# Antibody Fv designs against a FeoA-like domain

The target, a ferrous iron transporter FeoA-like domain-containing protein from Gammaproteobacteria: MNAQKEVTPLDRLDVGTQARIAEIHGDRAMARRLLSLGLRVGSEISVVQHRKRGVVVASAGTRVALGACIADKLLMQTIDNH

The starting Fv: VH: EVKLLESGPGLVQPSQTLSLTCTVSGFSLKHLRDSWVRQPPGKGLEWIAAIKRDGEKFYNSALKSRLSINRDTSKSQVFLKMNSLQTEDTAIYFCTRITYQSDSFYWGPGTMVTVSS VL: DIQMTQSPPSLSASLGDKVTITCQASQDFLLHLAWYQQKPGKAPRQLIRYLFYLQLGTPSRFSGSGSGRDFSFSISNVASEDIASYYCLQDGDTYTFGAGTKLEIK

This is the structural model for those sequences.
Amino acid sequence: MNAQKEVTPLDRLDVGTQARIAEIHGDRAMARRLLSLGLRVGSEISVVQHRKRGVVVASAGTRVALGACIADKLLMQTIDNH
Amino acid sequence: EVKLLESGPGLVQPSQTLSLTCTVSGFSLKHLRDSWVRQPPGKGLEWIAAIKRDGEKFYNSALKSRLSINRDTSKSQVFLKMNSLQTEDTAIYFCTRITYQSDSFYWGPGTMVTVSS
Amino acid sequence: DIQMTQSPPSLSASLGDKVTITCQASQDFLLHLAWYQQKPGKAPRQLIRYLFYLQLGTPSRFSGSGSGRDFSFSISNVASEDIASYYCLQDGDTYTFGAGTKLEIK
């Protein structure tokens, strides 16, 4: 078990952070919605903007707005920490 | 290594204004936010206020009308002001800092504030 | 604001026991949940962040879990150094601590 794995919820990352989706802690319906937006475990994103109720990320040349209830269920591993 | 140290008046009278300073030393880290938390004697922890790195401020809604949080980044200090003190505000006041790396939560040793006539 | 109801307010355990402390939230959330230990006369120390991730230096006998509004913290193989008060924290934009649980060793 990885006792001190360095992960951070998406909603806690500063604007401009580049990170990879490490874990998705939502239900299957949420995972399917994310996949339809091009987001899955392993996807690399950058944080574009914080909003009061969510986060805008850039992935593969497109911007995706994610609500707060989604952003707090995505654990991210920052790419600069490697 | 990050070290935080609270300083304040110790004893204050009811209706006066509390002013607390947290001095942060020994670091150059990507911090996320600084907060104040208090603990009345023999009781639990109560979060008071926070200020994020970008300057956005958050307050405990029950206390918000009496609170002001500010900082001086050039001196690495965070300030808490609380108006209209009552005896129920007697507590140990802690400052805290969250950083990105390891999501470390740093706490000062706390400073006791007694509100008494 | 989210309310956090922590139980029990106190526990008495024997060395080697497993103990469990719970927090119930007034709203659903998942990962913005931490657990703190506070030994007498000391500042609190974070043991667990993001529901179940151990902080550096937290022994593996500590664990956290939960879903929806129901969260649990467990200590397996309780040791004498575990005498402390324990608090859950919901840490969104604003923070809410549970009322705390005092753990005593028989």

Heavy and light residues carry H: and L:, target residues have no prefix, and numbering runs sequentially along each chain. All structures and binding outcomes here are computed, not measured.

The starting Fv spans a site that includes the charged D11–D14 stretch, strand residues V7–P9 and a patch formed by H25, K73 and L75. Each variant is compared with its parent, the best design so far.

## The R12–D14 stretch

The first variant combines H:L32Y, H:R53K and L:L54Y. H:L32 grazes R12 and D14, H:R53 forms a salt bridge with D14, and L:L54 has no stable contact. The variant is predicted to underperform the parent. Its placement is uncertain, so the contacts cannot explain why.

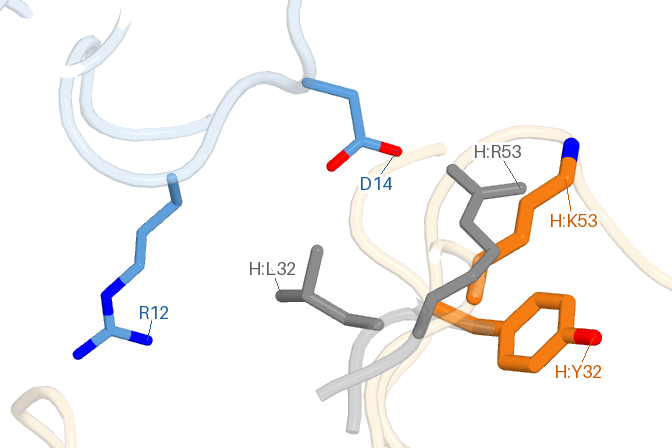
H:R53K and H:L32Y near R12 and D14, with old side chains gray, new ones orange and target residues blue. These views use one predicted model apiece and draw its polar contacts as dashes; the text goes by what most predictions agree on, which may be fewer bonds.

Next come H:Y100R, L:L54W and L:D91W. H:Y100 lies against L13 and D14 and hydrogen-bonds to D14, while L:D91 pairs with R12 and L:L54 sits free. The model suggests lower affinity and offers no reliable pose. Losing the acidic partner of R12 while adding a positive charge nearby could be responsible.

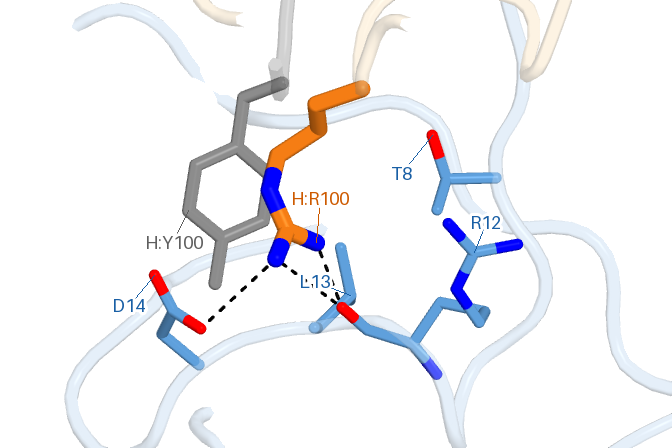
H:Y100R with T8, R12, L13 and D14.

## The H25 patch and the V7–P9 strand

L:L30F and L:F52W enlarge two neighbors of H25, the first of which also contacts K73. Predicted binding is diminished. No dependable pose emerges, though crowding around H25 is one possible cause.

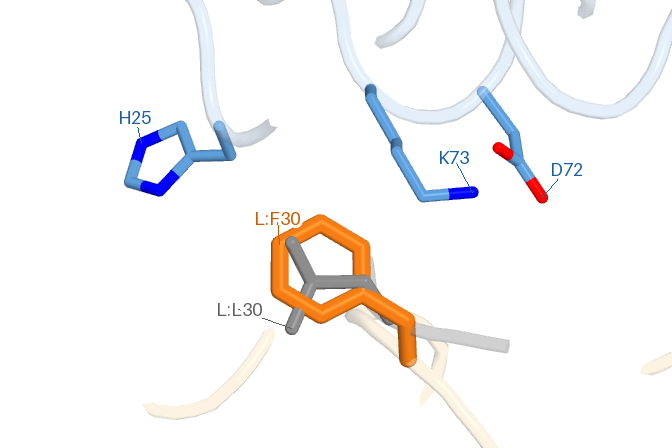
L:L30F with H25, D72 and K73.

L:L31Y replaces a leucine resting on H25, K73 and L75, and L:L54F changes a residue without steady contacts. This variant is expected to underperform the parent. It cannot be placed with confidence; tyrosine may be too bulky for the leucine's niche.

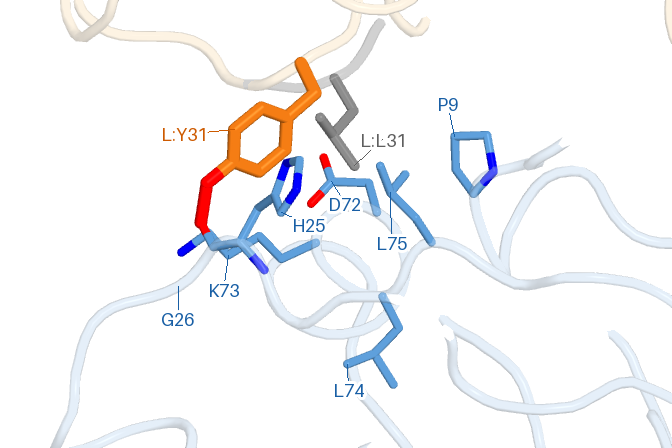
L:L31Y with P9, H25, K73 and L75.

L:L30G removes a side chain lying on H25 and K73. It comes with L:Y53L, at a tyrosine that contacts K5, V7 and L75 and hydrogen-bonds to E23. The model suggests much higher affinity, and both edits enter the parent. L:G30 only skims D72 and K73, and L:L53 rests on V7. The pose shifts, with H:Q101 now meeting L13 and hydrogen-bonding to T17. Trimming the light chain may let the whole Fv settle better, although neither edit can be credited alone.

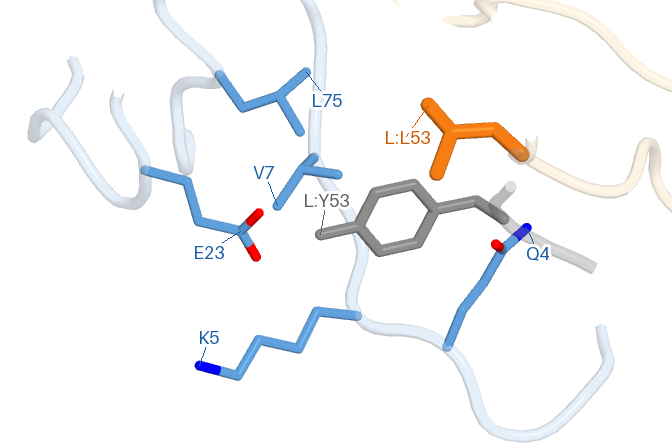
L:Y53L with K5, V7, E23 and L75.

The next variant carries L:L31F, L:Y50K and L:L53I. L:L31 contacts K73, L:Y50 covers P9, D72 and L75, both hydrogen-bond with D72, and L:L53 touches V7. Predicted binding is sharply diminished, with no trustworthy pose. Another ring at L:31 and a charge facing nonpolar P9 and L75 are both plausible liabilities.

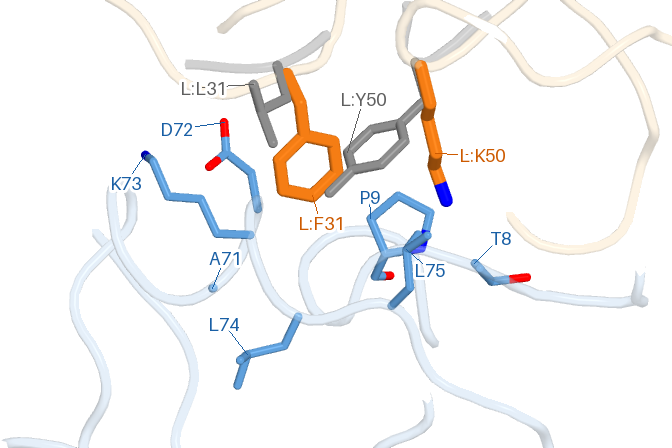
L:L31F and L:Y50K laid onto the parent's pose, with P9, D72, K73 and L75.

## The H50 edge and the R12 contacts

H:Y100F removes the hydroxyl from a ring lying along R12, L13 and D14. L:Y50H and L:L53H accompany it, at the residues covering P9, D72 and L75, and V7, respectively. The variant is predicted to fall far short of the parent. H:F100 contacts R12, D14 and H50, while L:H50 keeps only P9 and L:H53 just brushes Q4 and V7. The polar histidines may cover this largely nonpolar surface poorly.

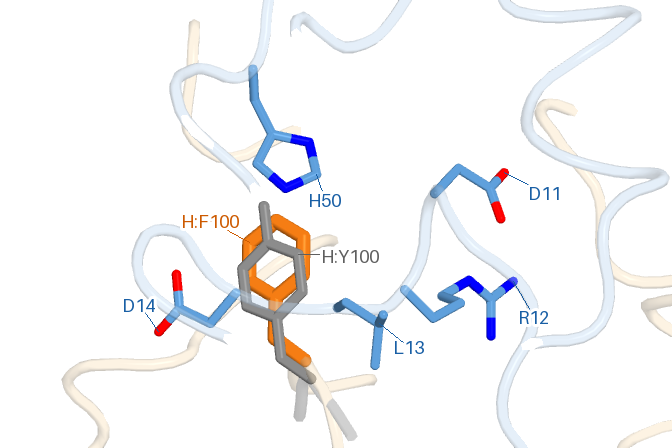
H:Y100F with R12, L13, D14 and H50.

H:R53Y, H:Q101S and L:G92S follow. H:R53 is salt-bridged to D14, and L:G92 has no stable contact. H:Q101 touches L13, hydrogen-bonds to T17 and pairs backbone to backbone with R12. The model suggests higher affinity, so all three are carried forward. H:S101 keeps the R12 bond and adds a backbone hydrogen bond with T8. H:Y53 grazes H50, and L:S92 stays free. Elsewhere, H:K30 reaches D14 and H:Y100 hydrogen-bonds to H50. A smaller H:101 may help the loop nestle in, while H:K30 may replace the arginine beside D14.

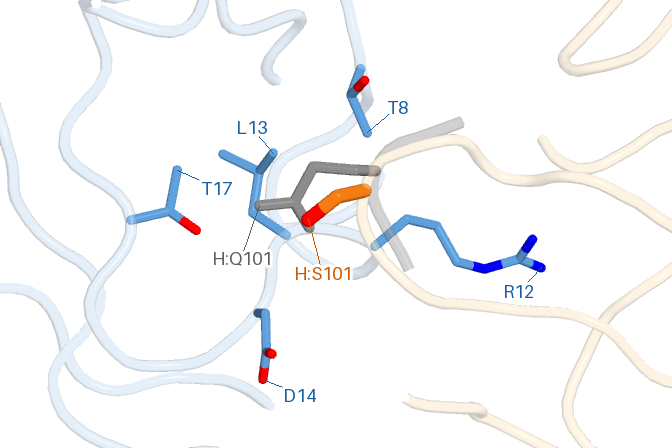
H:Q101S with T8, R12, L13 and T17.

H:Y53T alters that light contact with H50. It is paired with L:H32Q, at a histidine that sits against P9, D11 and R12 and hydrogen-bonds to the latter two. Predicted binding drops steeply, and the pose is unresolved. The histidine is the likelier loss, since flexible glutamine can form hydrogen bonds but lacks the ring's shape.

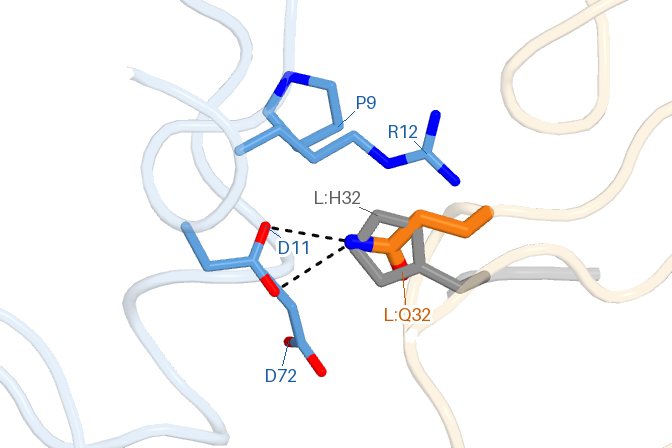
L:H32Q with P9, D11, R12 and D72.

H:Y100F returns, now with L:F29L. The tyrosine contacts R12–D14 and hydrogen-bonds to H50, whereas L:F29 only skims D72. The pair is predicted to outperform the parent and is adopted. H:F100 lies on D14 and H50, and L:L29 still skims D72. L:D28 gains a salt bridge with K73, while L:L31 reaches P9 and now bonds to D72 backbone to backbone. The bond from H:S101 to T8 disappears, as does a salt bridge from H:D103 to R12.

The gain may come from a better-seated CDR-L1. The hydroxyl at H:100 looks dispensable, which points to the histidines as the earlier problem.

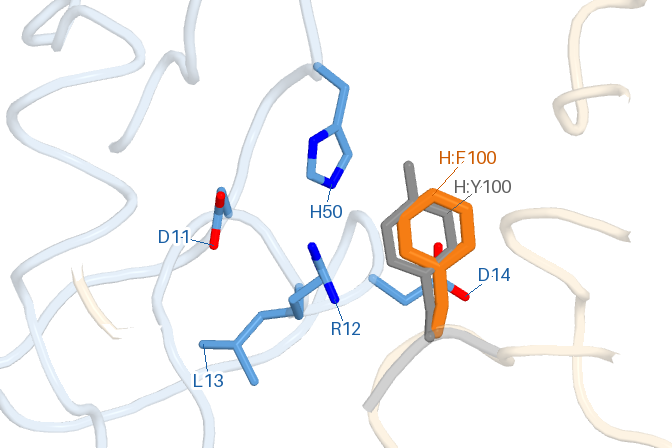
H:Y100F with D11, R12, D14 and H50.

## The rim near E23 and K52

H:E56D, L:F52S and L:L53R change residues that respectively graze K52, rest on H25 and brush V7. The model suggests affinity stays about where it was, and the parent stands. H:D56 still grazes K52, L:S52 loses contact, and L:R53 lies on V7 and forms a salt bridge with E23. The new bridge may offset the lost ring, or both may matter little.

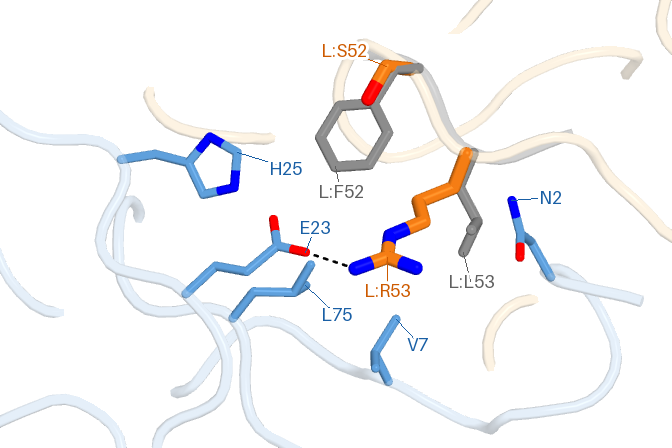
L:L53R and L:F52S with V7, E23, H25 and L75.

H:E56D, at the glancing K52 contact, is then combined with L:Y50L, at the ring on P9. Predicted binding is diminished. H:D56 loses K52, while L:L50 still touches P9. Because H:E56D also appears in a neutral variant, suspicion falls on the leucine, which may cover proline less well than a broad aromatic face does.

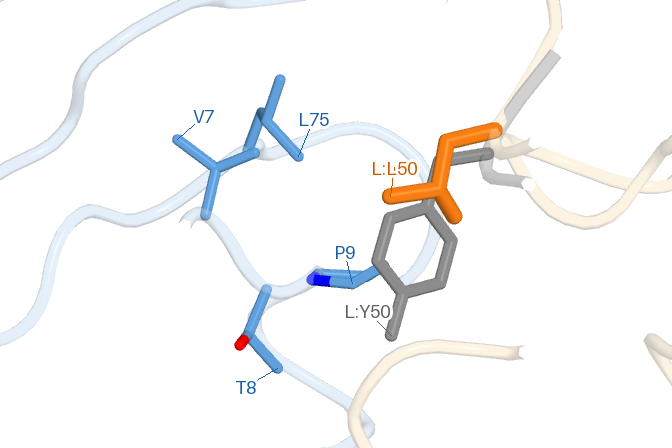
L:Y50L with V7, T8, P9 and L75.

## CDR-H3 and the CDR-L1 niche

H:I98F changes a residue just within reach of R12, and H:F100H swaps the ring on D14 and H50. The variant is expected to perform like the parent and is not adopted. H:F98 has no stable contact, and H:H100 rests on R12. The H:K30 bridge to D14 is lost, along with hydrogen bonds from H:S101 and L:H32 to R12. The contacts do not explain why these losses cost so little.

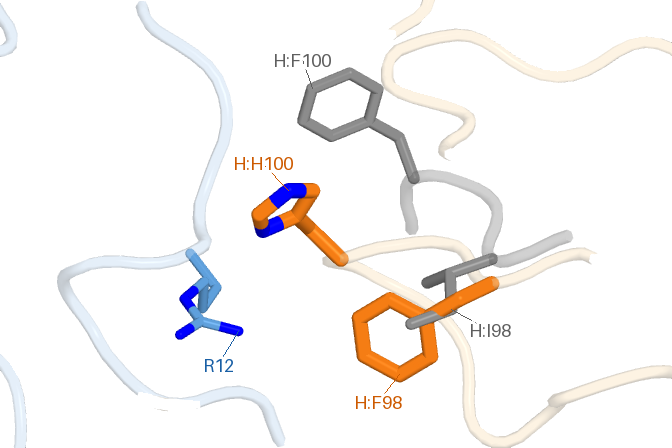
H:F100H and H:I98F near R12, with the old binder laid onto the new pose.

L:L29H replaces a residue skimming D72. L:L31V shortens the leucine nestled among P9, H25, D72, K73 and L75. The model suggests essentially unchanged affinity, so the parent stays. L:H29 still skims D72, and L:V31 keeps the backbone bond to D72 and most of the packing. L:L51 takes over H25 as L:F52 moves to L75, and H:E56 pairs with K52. A smaller aliphatic side chain apparently suffices in this niche.

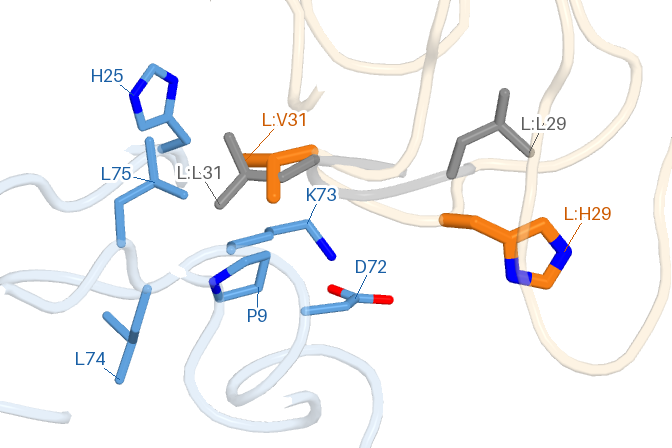
L:L31V and L:L29H with P9, H25, D72, K73 and L75.

H:F100K replaces the ring on D14 and H50, while L:L31S puts a small polar residue in place of that same nestled leucine. Predicted binding is greatly diminished. H:K100 hardly reaches D14, and L:S31 hydrogen-bonds to H25 and D72 but loses the nonpolar packing. The pose shifts: L:Y50 meets V7 and L:L51 meets H25, but H:K30, H:S101 and L:H32 lose contacts along D11–D14. The added hydrogen bonding probably cannot repay the packing lost at both positions.

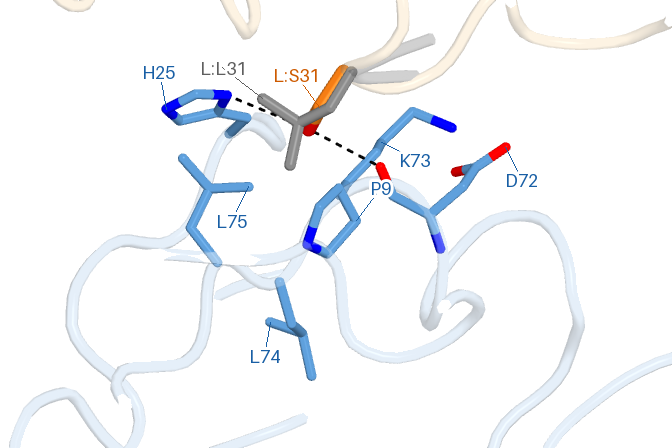
L:L31S with P9, H25, D72, K73 and L75.

## What the site favors

The best design overall carries H:R53Y, H:Y100F, H:Q101S, L:F29L, L:L30G, L:Y53L and L:G92S. It has a confidently modelled interface and is predicted to bind far better than the start.

Its sequence: VH: EVKLLESGPGLVQPSQTLSLTCTVSGFSLKHLRDSWVRQPPGKGLEWIAAIKYDGEKFYNSALKSRLSINRDTSKSQVFLKMNSLQTEDTAIYFCTRITFSSDSFYWGPGTMVTVSS VL: DIQMTQSPPSLSASLGDKVTITCQASQDLGLHLAWYQQKPGKAPRQLIRYLFLLQLGTPSRFSGSGSGRDFSFSISNVASEDIASYYCLQDSDTYTFGAGTKLEIK

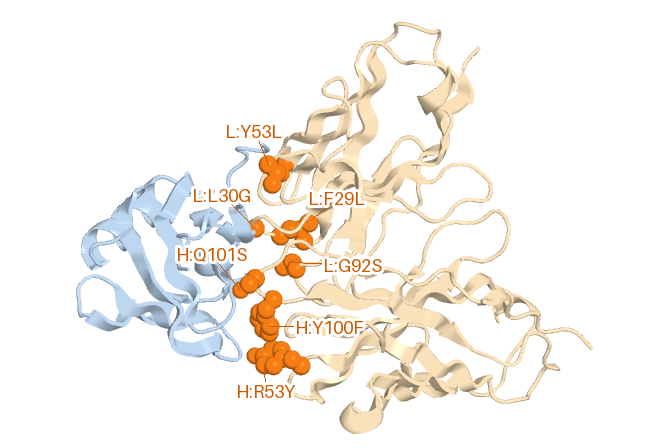
The final complex, with the target pale blue, the binder pale orange and side chains that differ from the start as orange spheres.

Edits always came in groups, so preferences at single positions are inferences. Around D11–D14, the predictions favor polar partners: histidine at L:32 for D11 and R12, aspartate at L:91 for R12, and lysine at H:30 for D14. Serine at H:101 accommodates backbone bonds to this stretch, and H:100 suits a ring, with phenylalanine lying on D14 and H50.

Across P9, H25 and L75, the predictions favor nonpolar coverage of modest size. That means leucine or valine at L:31, tyrosine at L:50 and little bulk at L:30, with L:D28 pairing with K73 alongside. L:29, L:52 and L:53 appear more tolerant.

The choices to avoid are aromatics or serine at L:31, long positive side chains at H:100, and replacements for L:Y50, L:H32 or L:D91. Every variant containing one of these is predicted to bind less well than its parent.